Side-chain replacements in a minibinder for an ASCH domain-containing protein

The target is an ASCH domain-containing protein, taken here as this sequence: MNVRDIQIRELPSLFEVEESEQILLFSIKPEFSELILSGKKTVELRKQVPKKKSRYAIIYESSPSKGITGLFVIKSIQVKPIREISRLLSEACVSSQFLGEYYRGYNKGVVIEIENAFRFERKMSLYALRELMDFAPPQDFCYFDVNLVQEVLR

The starting minibinder is: MSRREERRLLERLRRLARRELGIDDEAFRRAVEQVREAGDPDGRFSRRAIIALLLLLMASGRRARR

Here is the predicted structure of the unmutated complex.
Amino acid sequence: MNVRDIQIRELPSLFEVEESEQILLFSIKPEFSELILSGKKTVELRKQVPKKKSRYAIIYESSPSKGITGLFVIKSIQVKPIREISRLLSEACVSSQFLGEYYRGYNKGVVIEIENAFRFERKMSLYALRELMDFAPPQDFCYFDVNLVQEVLR
Amino acid sequence: MSRREERRLLERLRRLARRELGIDDEAFRRAVEQVREAGDPDGRFSRRAIIALLLLLMASGRRARR
Repeated sequence: MNVRDIQIRELPSLFEVEESEQILLFSIKPEFSELILSGKKTVELRKQVPKKKSRYAIIYESSPSKGITGLFVIKSIQVKPIREISRLLSEACVSSQFLGEYYRGYNKGVVIEIENAFRFERKMSLYALRELMDFAPPQDFCYFDVNLVQEVLR
Repeated sequence: MSRREERRLLERLRRLARRELGIDDEAFRRAVEQVREAGDPDGRFSRRAIIALLLLLMASGRRARR
């Protein structure tokens, strides 16, 4: 198996979690996805805290790419005051202006620290995903759910 | 999942992997075995194993070419 940054032992570790635990999936613009996958972007910024804990997040690249291109390992998810987040511009690969607009009207934001990122050799397109499961790209994030695969078996 | 459901899902995945990812049948079979070896000792192919297989196939899509 020629997997650049993914070891076979790492993939099975997804099953060491409880049966009910989910794998996060984020919709991410292609340019930011590339920054994550190259290791330059180590912080992802959001407004909503995921209610269910997850160690892994699948990257769904939004338009124009429209597909799954990799995954990342979550180091932590923390709510922080905007003042503290403004010190993470480099890690988040965003400008101060972008941060200000993104968090307009917010006192706190959600900081997702990325431990590692793994680029898949091939993109799984939105259309191919829909052949396997009932998949709709989320506005922000959702859970990549084993039950979606089961729907295809019907 | 039943053995029948497992066979149907794996056959769908095999066709998809060949068409979309360029993975030939030999490479697909090896990927399935890798996931089985890393999973339950009794050889059962769980629903989480299907997710792992999908991720593994996406990570290794070049195996159909030499």

Every structure and outcome below is a computed prediction, and none has been measured in the laboratory.

The first mutant is p.Arg48Asn + p.Met58Ala, both in the binder's third helix. Arg48 forms a salt bridge with target Glu19, while Met58 lies against target Ile68, Phe120 and Met124. This form is predicted to perform far worse than the starting design, which remains the incumbent, the best design so far and the basis of each new mutant. No reliable binding pose emerges; losing either the charge pair or the hydrophobic bulk could be responsible.

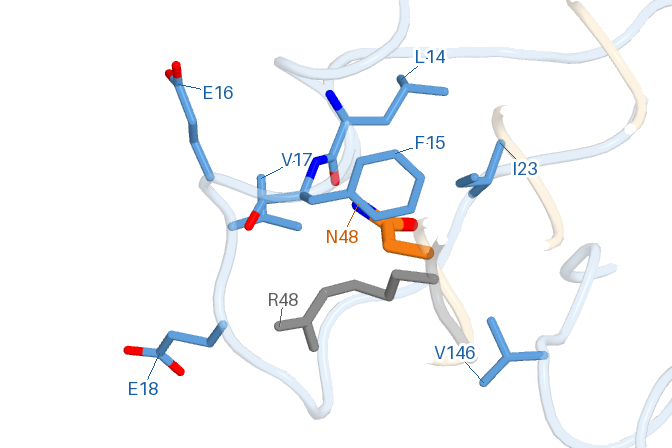
p.Arg48Asn overlaid on the earlier pose, with the old side chain gray, the new one orange, and target residues including Phe15, Val17 and Glu18 blue. These views use one predicted model apiece and draw its polar contacts as dashes; the discussion ignores those that don't recur across predictions.

In p.Leu55Ser + p.Gly61Trp, the original leucine touches target Ile58 and Phe120, and the glycine grazes target Glu121 and Arg122. The mutant is expected to associate far less readily than the incumbent. Its placement is uncertain; serine may be too polar for that hydrophobic patch, or tryptophan too bulky for its site.

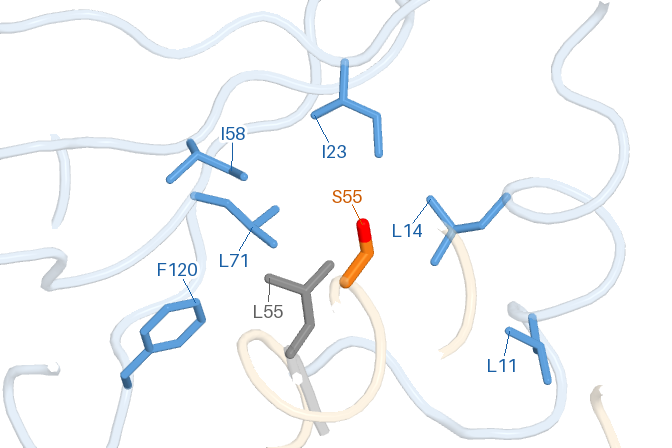
p.Leu55Ser with target Leu14, Ile58, Leu71 and Phe120.

Mutant p.Arg47Ala + p.Leu54Ile alters an arginine resting on target Val146 and Gln150 and a leucine resting on target Leu132 and Phe144. The computed verdict is neutral for binding, and neither replacement is kept. Ala47 retains target Val146, while Ile54 only brushes target Met133 and Phe144. A new hydrogen bond from binder Arg48 to the backbone of target Glu21 may offset the thinner packing.

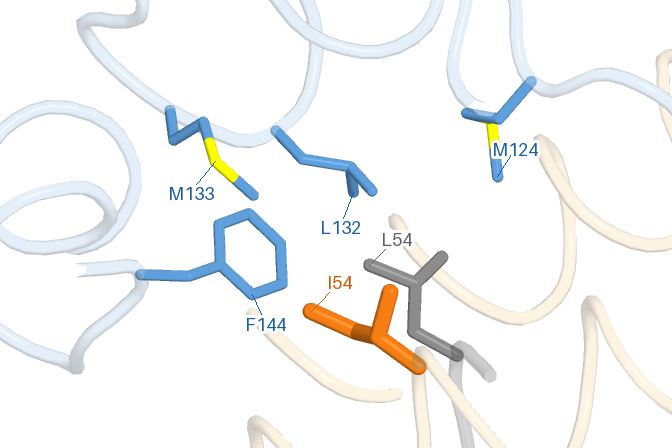
p.Leu54Ile with target Leu132, Met133 and Phe144.

Replacement p.Ala38Met lengthens a second-helix residue that has no lasting contact with the target. When it is introduced, predicted binding is essentially unchanged, and the incumbent stays. Met38 reaches target Phe15 and binder Arg47 gains a hydrogen bond to target Asn147, but these additions apparently contribute little.

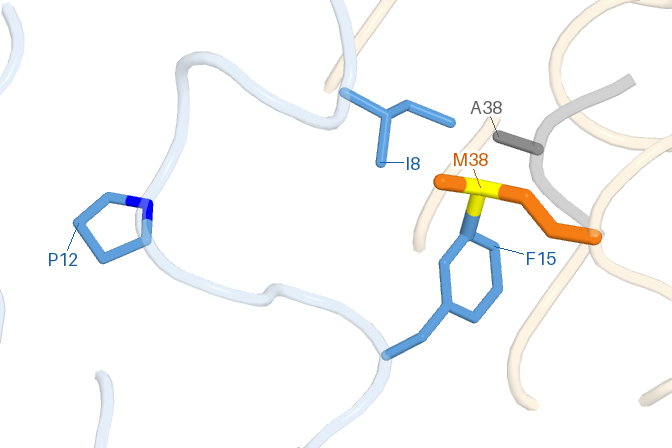
p.Ala38Met with target Ile8, Pro12 and Phe15.

With p.Met58Arg, a charged side chain replaces the methionine lying against target Ile68, Phe120 and Met124. Predicted affinity moves sharply downward, and no dependable pose is found. This replacement stands alone, so it implicates position 58 directly, probably through the cost of burying a charge among nonpolar groups.

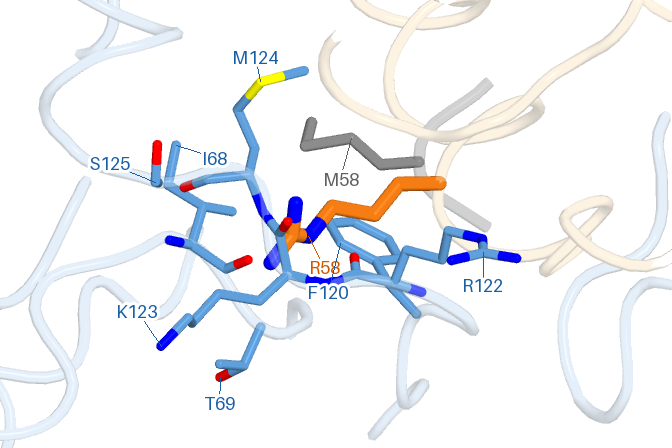
p.Met58Arg overlaid on the earlier pose, with target Ile68, Phe120 and Met124.

Mutant p.Leu16Pro + p.Ala31Pro changes the first and second helices. Leu16 contacts target Met124, Ala128 and Leu132, whereas Ala31 has no regular partner. The pair is predicted to be detrimental to binding, and the pose is unresolved. Proline lacks the amide hydrogen needed within a helix, so either replacement could distort the binder.

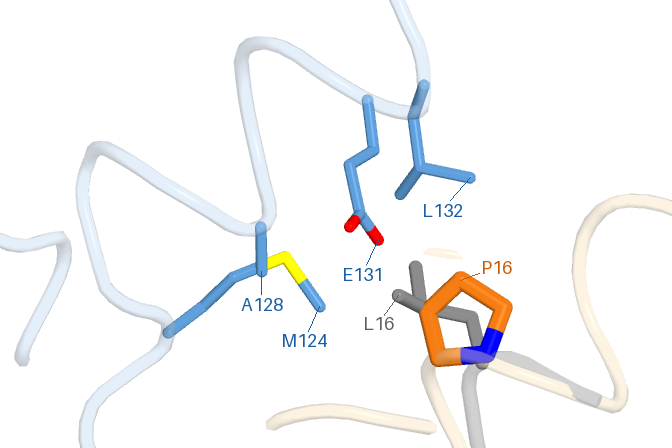
p.Leu16Pro with target Met124, Ala128 and Leu132.

In p.Ile50Met + p.Met58Val, the isoleucine starts against target Val149 and the methionine against the patch around target Phe120. This form is predicted to perform worse than the incumbent, with no trustworthy pose. Short, branched valine may not reach as far as methionine, although position 50 could share the blame.

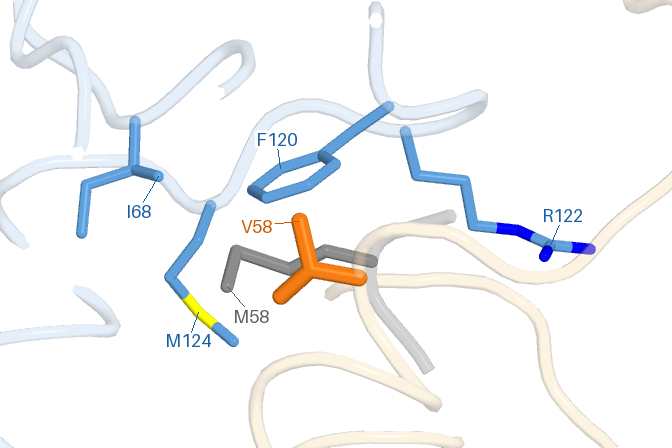
p.Met58Val with target Ile68, Phe120 and Met124.

Replacement p.Leu21Gln concerns a first-helix leucine that leans on target Arg122 and Met124 and makes a backbone hydrogen bond to that arginine. The mutant is expected to associate less readily than the incumbent. Its contacts cannot be assigned, but a polar amide plausibly covers target Met124 less well than leucine does.

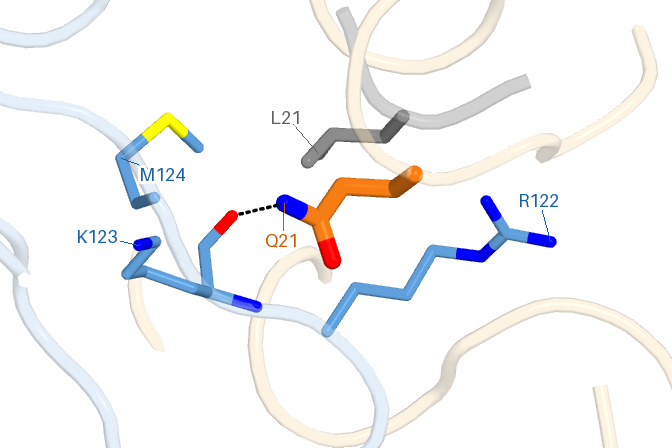
p.Leu21Gln with target Arg122, Lys123 and Met124.

Mutant p.Arg47His + p.Ala59Lys changes the arginine beside target Val146 and Gln150 and the alanine on target Phe120. The computed verdict is destabilizing for binding. No clear pose results, so a charge near the aromatic ring and the loss of arginine's reach are both possible causes.

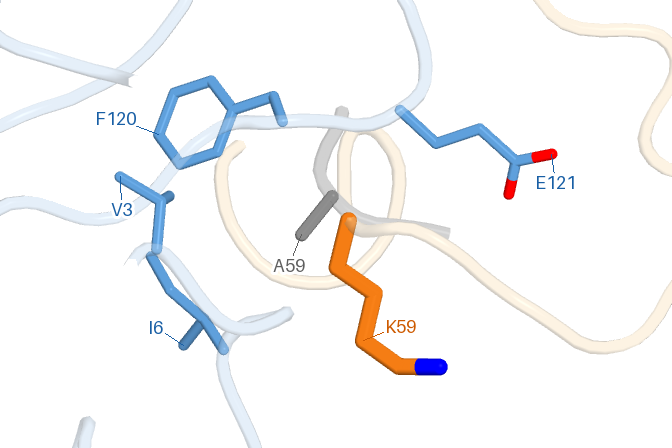
p.Ala59Lys with target Val3, Ile6 and Phe120.

In p.Ser2Arg + p.Arg48Asn, the serine sits in a loop with no settled target contact, and Arg48 pairs with target Glu19. When both replacements are introduced, predicted binding is weakened and the pose becomes uncertain. The missing salt bridge is a reasonable suspect, though its effect is not isolated.

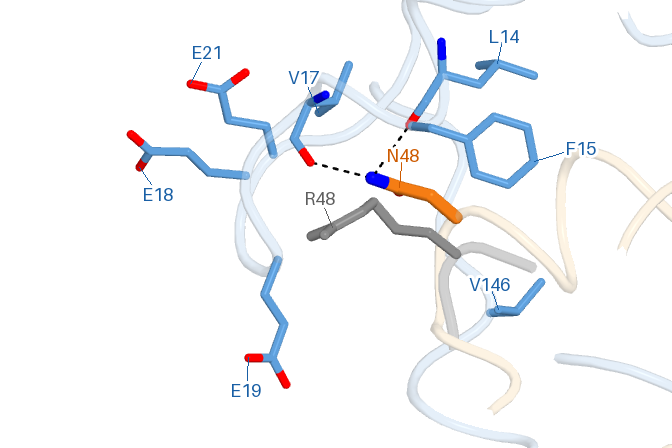
p.Arg48Asn with target Val17, Glu18, Glu19 and Glu21.

Mutant p.Arg48Glu + p.Met58Phe reverses the charge facing target Glu19 and puts a ring where methionine meets target Ile68, Phe120 and Met124. Predicted affinity falls steeply, leaving no credible pose. Repulsion between carboxylates could explain this, as could a rigid ring fitting poorly where a flexible chain lay.

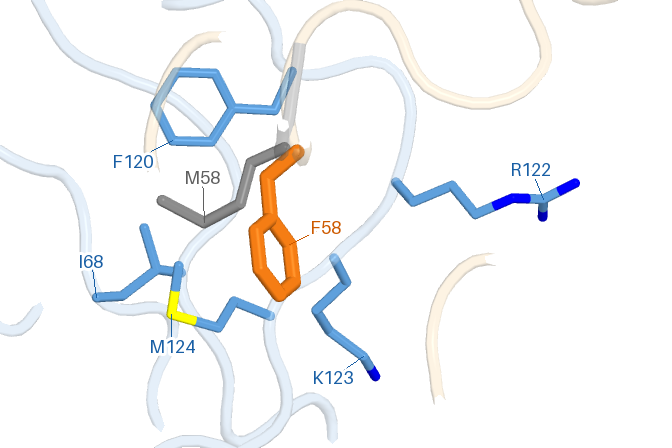
p.Met58Phe with target Ile68, Phe120 and Met124.

Replacement p.Leu16Val shortens the first-helix side chain that meets target Met124, Ala128 and Leu132. It is predicted to be highly beneficial for binding, and this mutant becomes the incumbent. Val16 touches target Met124, Glu131 and Leu132. Binder Arg12 now reaches target Leu132, and binder Glu20 hydrogen-bonds to target Ser125. The smaller side chain may let the helix seat better, outweighing the loss of binder Leu54's contact with target Leu132 and binder Met58's backbone bond to target Glu121.

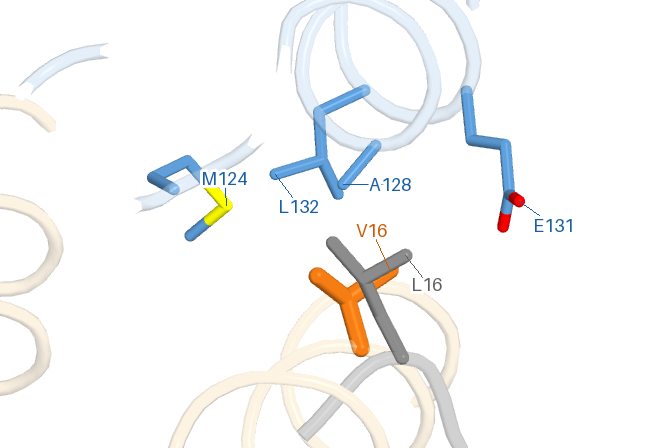
p.Leu16Val with target Met124, Ala128, Glu131 and Leu132.

On the Val16 background, p.Arg48Pro removes an arginine that now hydrogen-bonds to the backbone of target Val17. This form is predicted to perform far worse than the incumbent and cannot be placed reliably. Proline cannot donate that bond, and it seems to gain nothing in exchange in this setting.

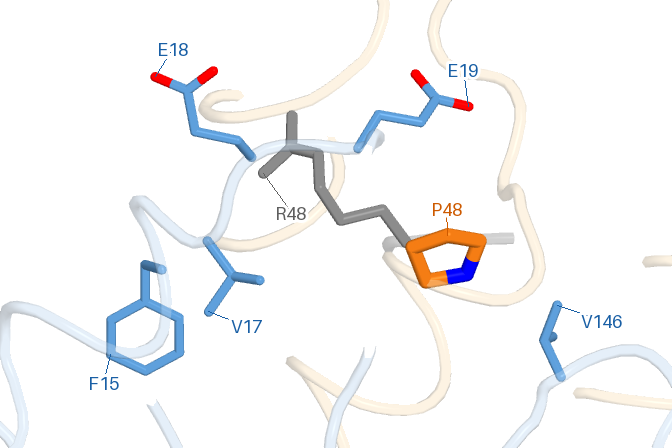
p.Arg48Pro overlaid on the earlier pose, with target Val17, Glu19 and Val146.

Replacement p.Arg62Phe changes a third-helix residue that makes a backbone hydrogen bond to target Arg122. The mutant is expected to associate far less readily than the incumbent. Phe62 finds no persistent partner, suggesting that a useful polar contact has been traded for an idle hydrophobic ring, though that may not explain so large a drop.

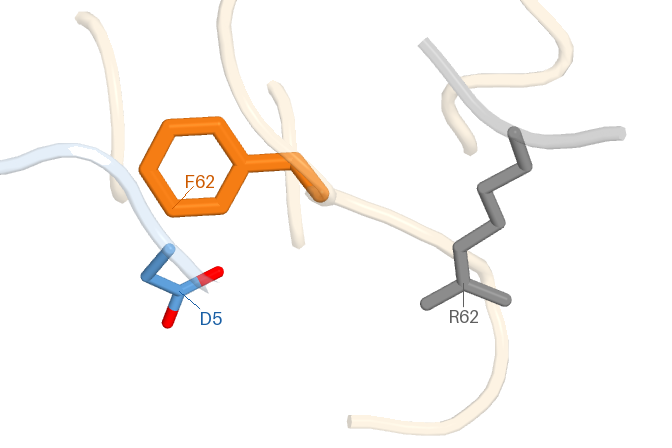
p.Arg62Phe with target Asp5, the earlier binder overlaid on the new pose.

Mutant p.Glu5Phe + p.Arg12Tyr puts aromatic rings on the first helix, where Glu5 skims target Leu153 and Arg12 lies on target Leu132. The computed verdict is strongly destabilizing for binding. With no dependable pose, the contacts cannot say which replacement matters or why.

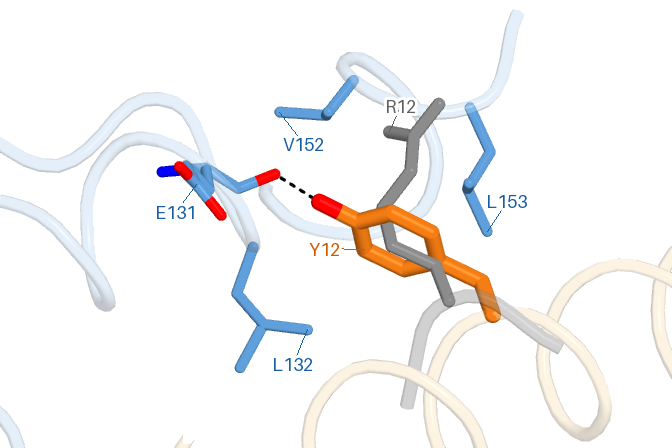
p.Arg12Tyr with target Glu131, Leu132, Val152 and Leu153.

Replacement p.Ile51Asn puts an amide in the third helix where isoleucine touches target Ile23, Phe144 and Val146. When it is introduced, predicted binding is left about the same, and the incumbent stays. Asn51 hydrogen-bonds to target Asp145 and the backbone of target Val146. These bonds may balance the reduced hydrophobic packing and the lost bond between binder Glu20 and target Ser125.

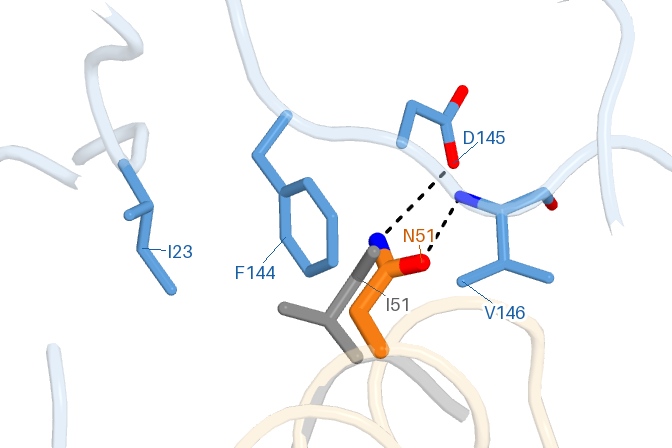
p.Ile51Asn with target Ile23, Phe144, Asp145 and Val146.

Mutant p.Arg48Pro + p.Ile51Asn replaces both the arginine bonded to target Val17 and the isoleucine on target Ile23, Phe144 and Val146. Predicted affinity moves upward, and both replacements join Val16 in a new incumbent. The binder shifts: Pro48 lies against target Asp145, Val146 and Asn147, while Asn51 touches target Phe144 and hydrogen-bonds to the backbone of target Asp145. Binder Ala52 gains target Val146 and binder Leu54 regains target Leu132, as binder Leu9 leaves target Val149 and Leu153. Since proline alone is strongly unfavorable and asparagine alone is neutral, the gain belongs to the combination. Asparagine may anchor a pose in which the proline ring has a surface to rest on.

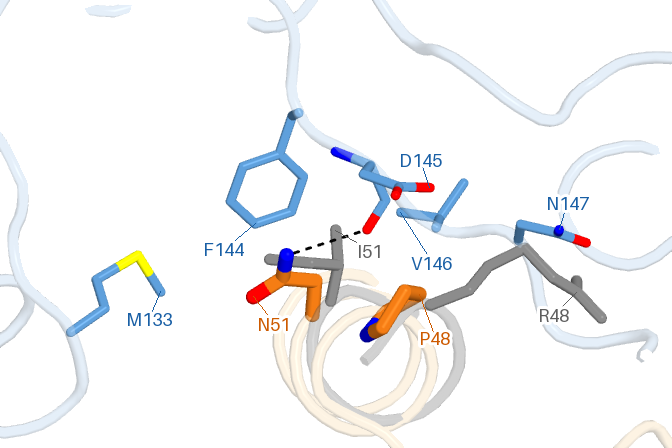
p.Arg48Pro + p.Ile51Asn with target Phe144 through Asn147, the earlier binder overlaid on the new pose.

Replacement p.Leu21Ala trims the leucine that covers target Met124 in this incumbent. The resulting form is predicted to perform far worse. The pose shifts, Ala21 contacts target Arg122 instead, and binder Arg12 and Leu55 lose target Leu132 and Leu14, respectively. Despite some new packing elsewhere, leucine's nonpolar bulk appears important for positioning the first helix, consistent with the earlier glutamine result.

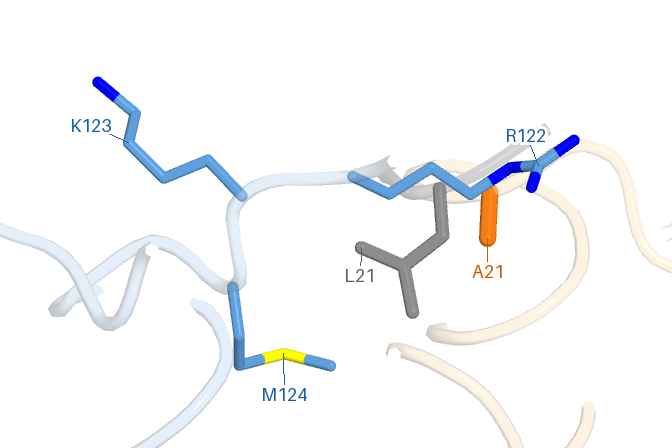
p.Leu21Ala with target Arg122, Lys123 and Met124.

Replacement p.Ala59Phe enlarges the small residue facing target Phe120. The mutant is expected to associate less readily than the incumbent and is not kept. Phe59 reaches target Val3, Ile6 and Leu71 as well as Phe120, but binder Leu55 loses target Leu14. The ring may make its extra contacts at the expense of its neighbor's fit.

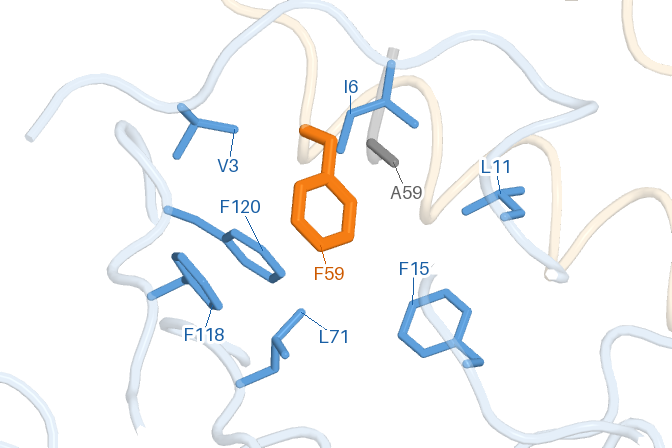
p.Ala59Phe with target Val3, Ile6, Leu71 and Phe120.

The best design overall carries p.Leu16Val + p.Arg48Pro + p.Ile51Asn and is predicted to bind far better than the start, with a confidently modelled interface. Its sequence is: MSRREERRLLERLRRVARRELGIDDEAFRRAVEQVREAGDPDGRFSRPAINALLLLLMASGRRARR

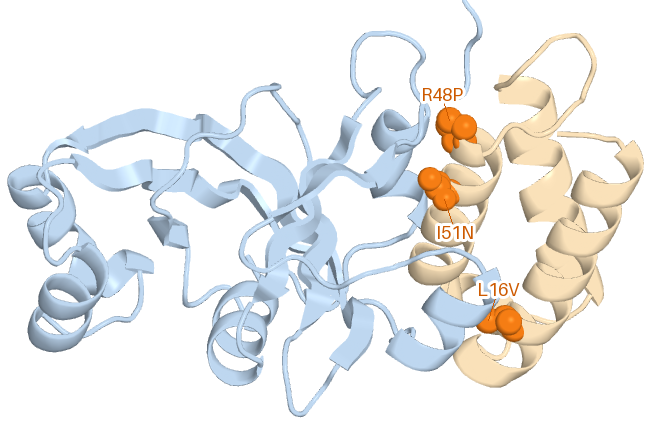
The whole final complex, with the target pale blue, the binder pale orange and side chains that differ from the start as orange spheres.

For this target, the predictions favor a largely hydrophobic face built from the binder's first and third helices, with carefully sized side chains. On the first helix, they prefer valine to leucine at position 16, against target Met124 and Leu132, but leucine to alanine or glutamine at position 21. On the third, Leu54 covers target Leu132, while Leu55, Met58 and Ala59 gather around target Phe120. Flexible, uncharged methionine is favored at 58, and a small side chain at 59.

Toward target residues 144 to 147, the predictions favor binder Pro48 together with Asn51, combining a compact ring with a hydrogen bond to the target's backbone. Binder arginines complete the interface: Arg19 and Arg65 form salt bridges with target Glu131 and Glu121, respectively, and arginine is strongly preferred to phenylalanine at 62. The predictions argue against a positive charge at 58, a small or polar residue at 21, a bulky ring at 59, and giving up Arg48 while position 51 is still isoleucine.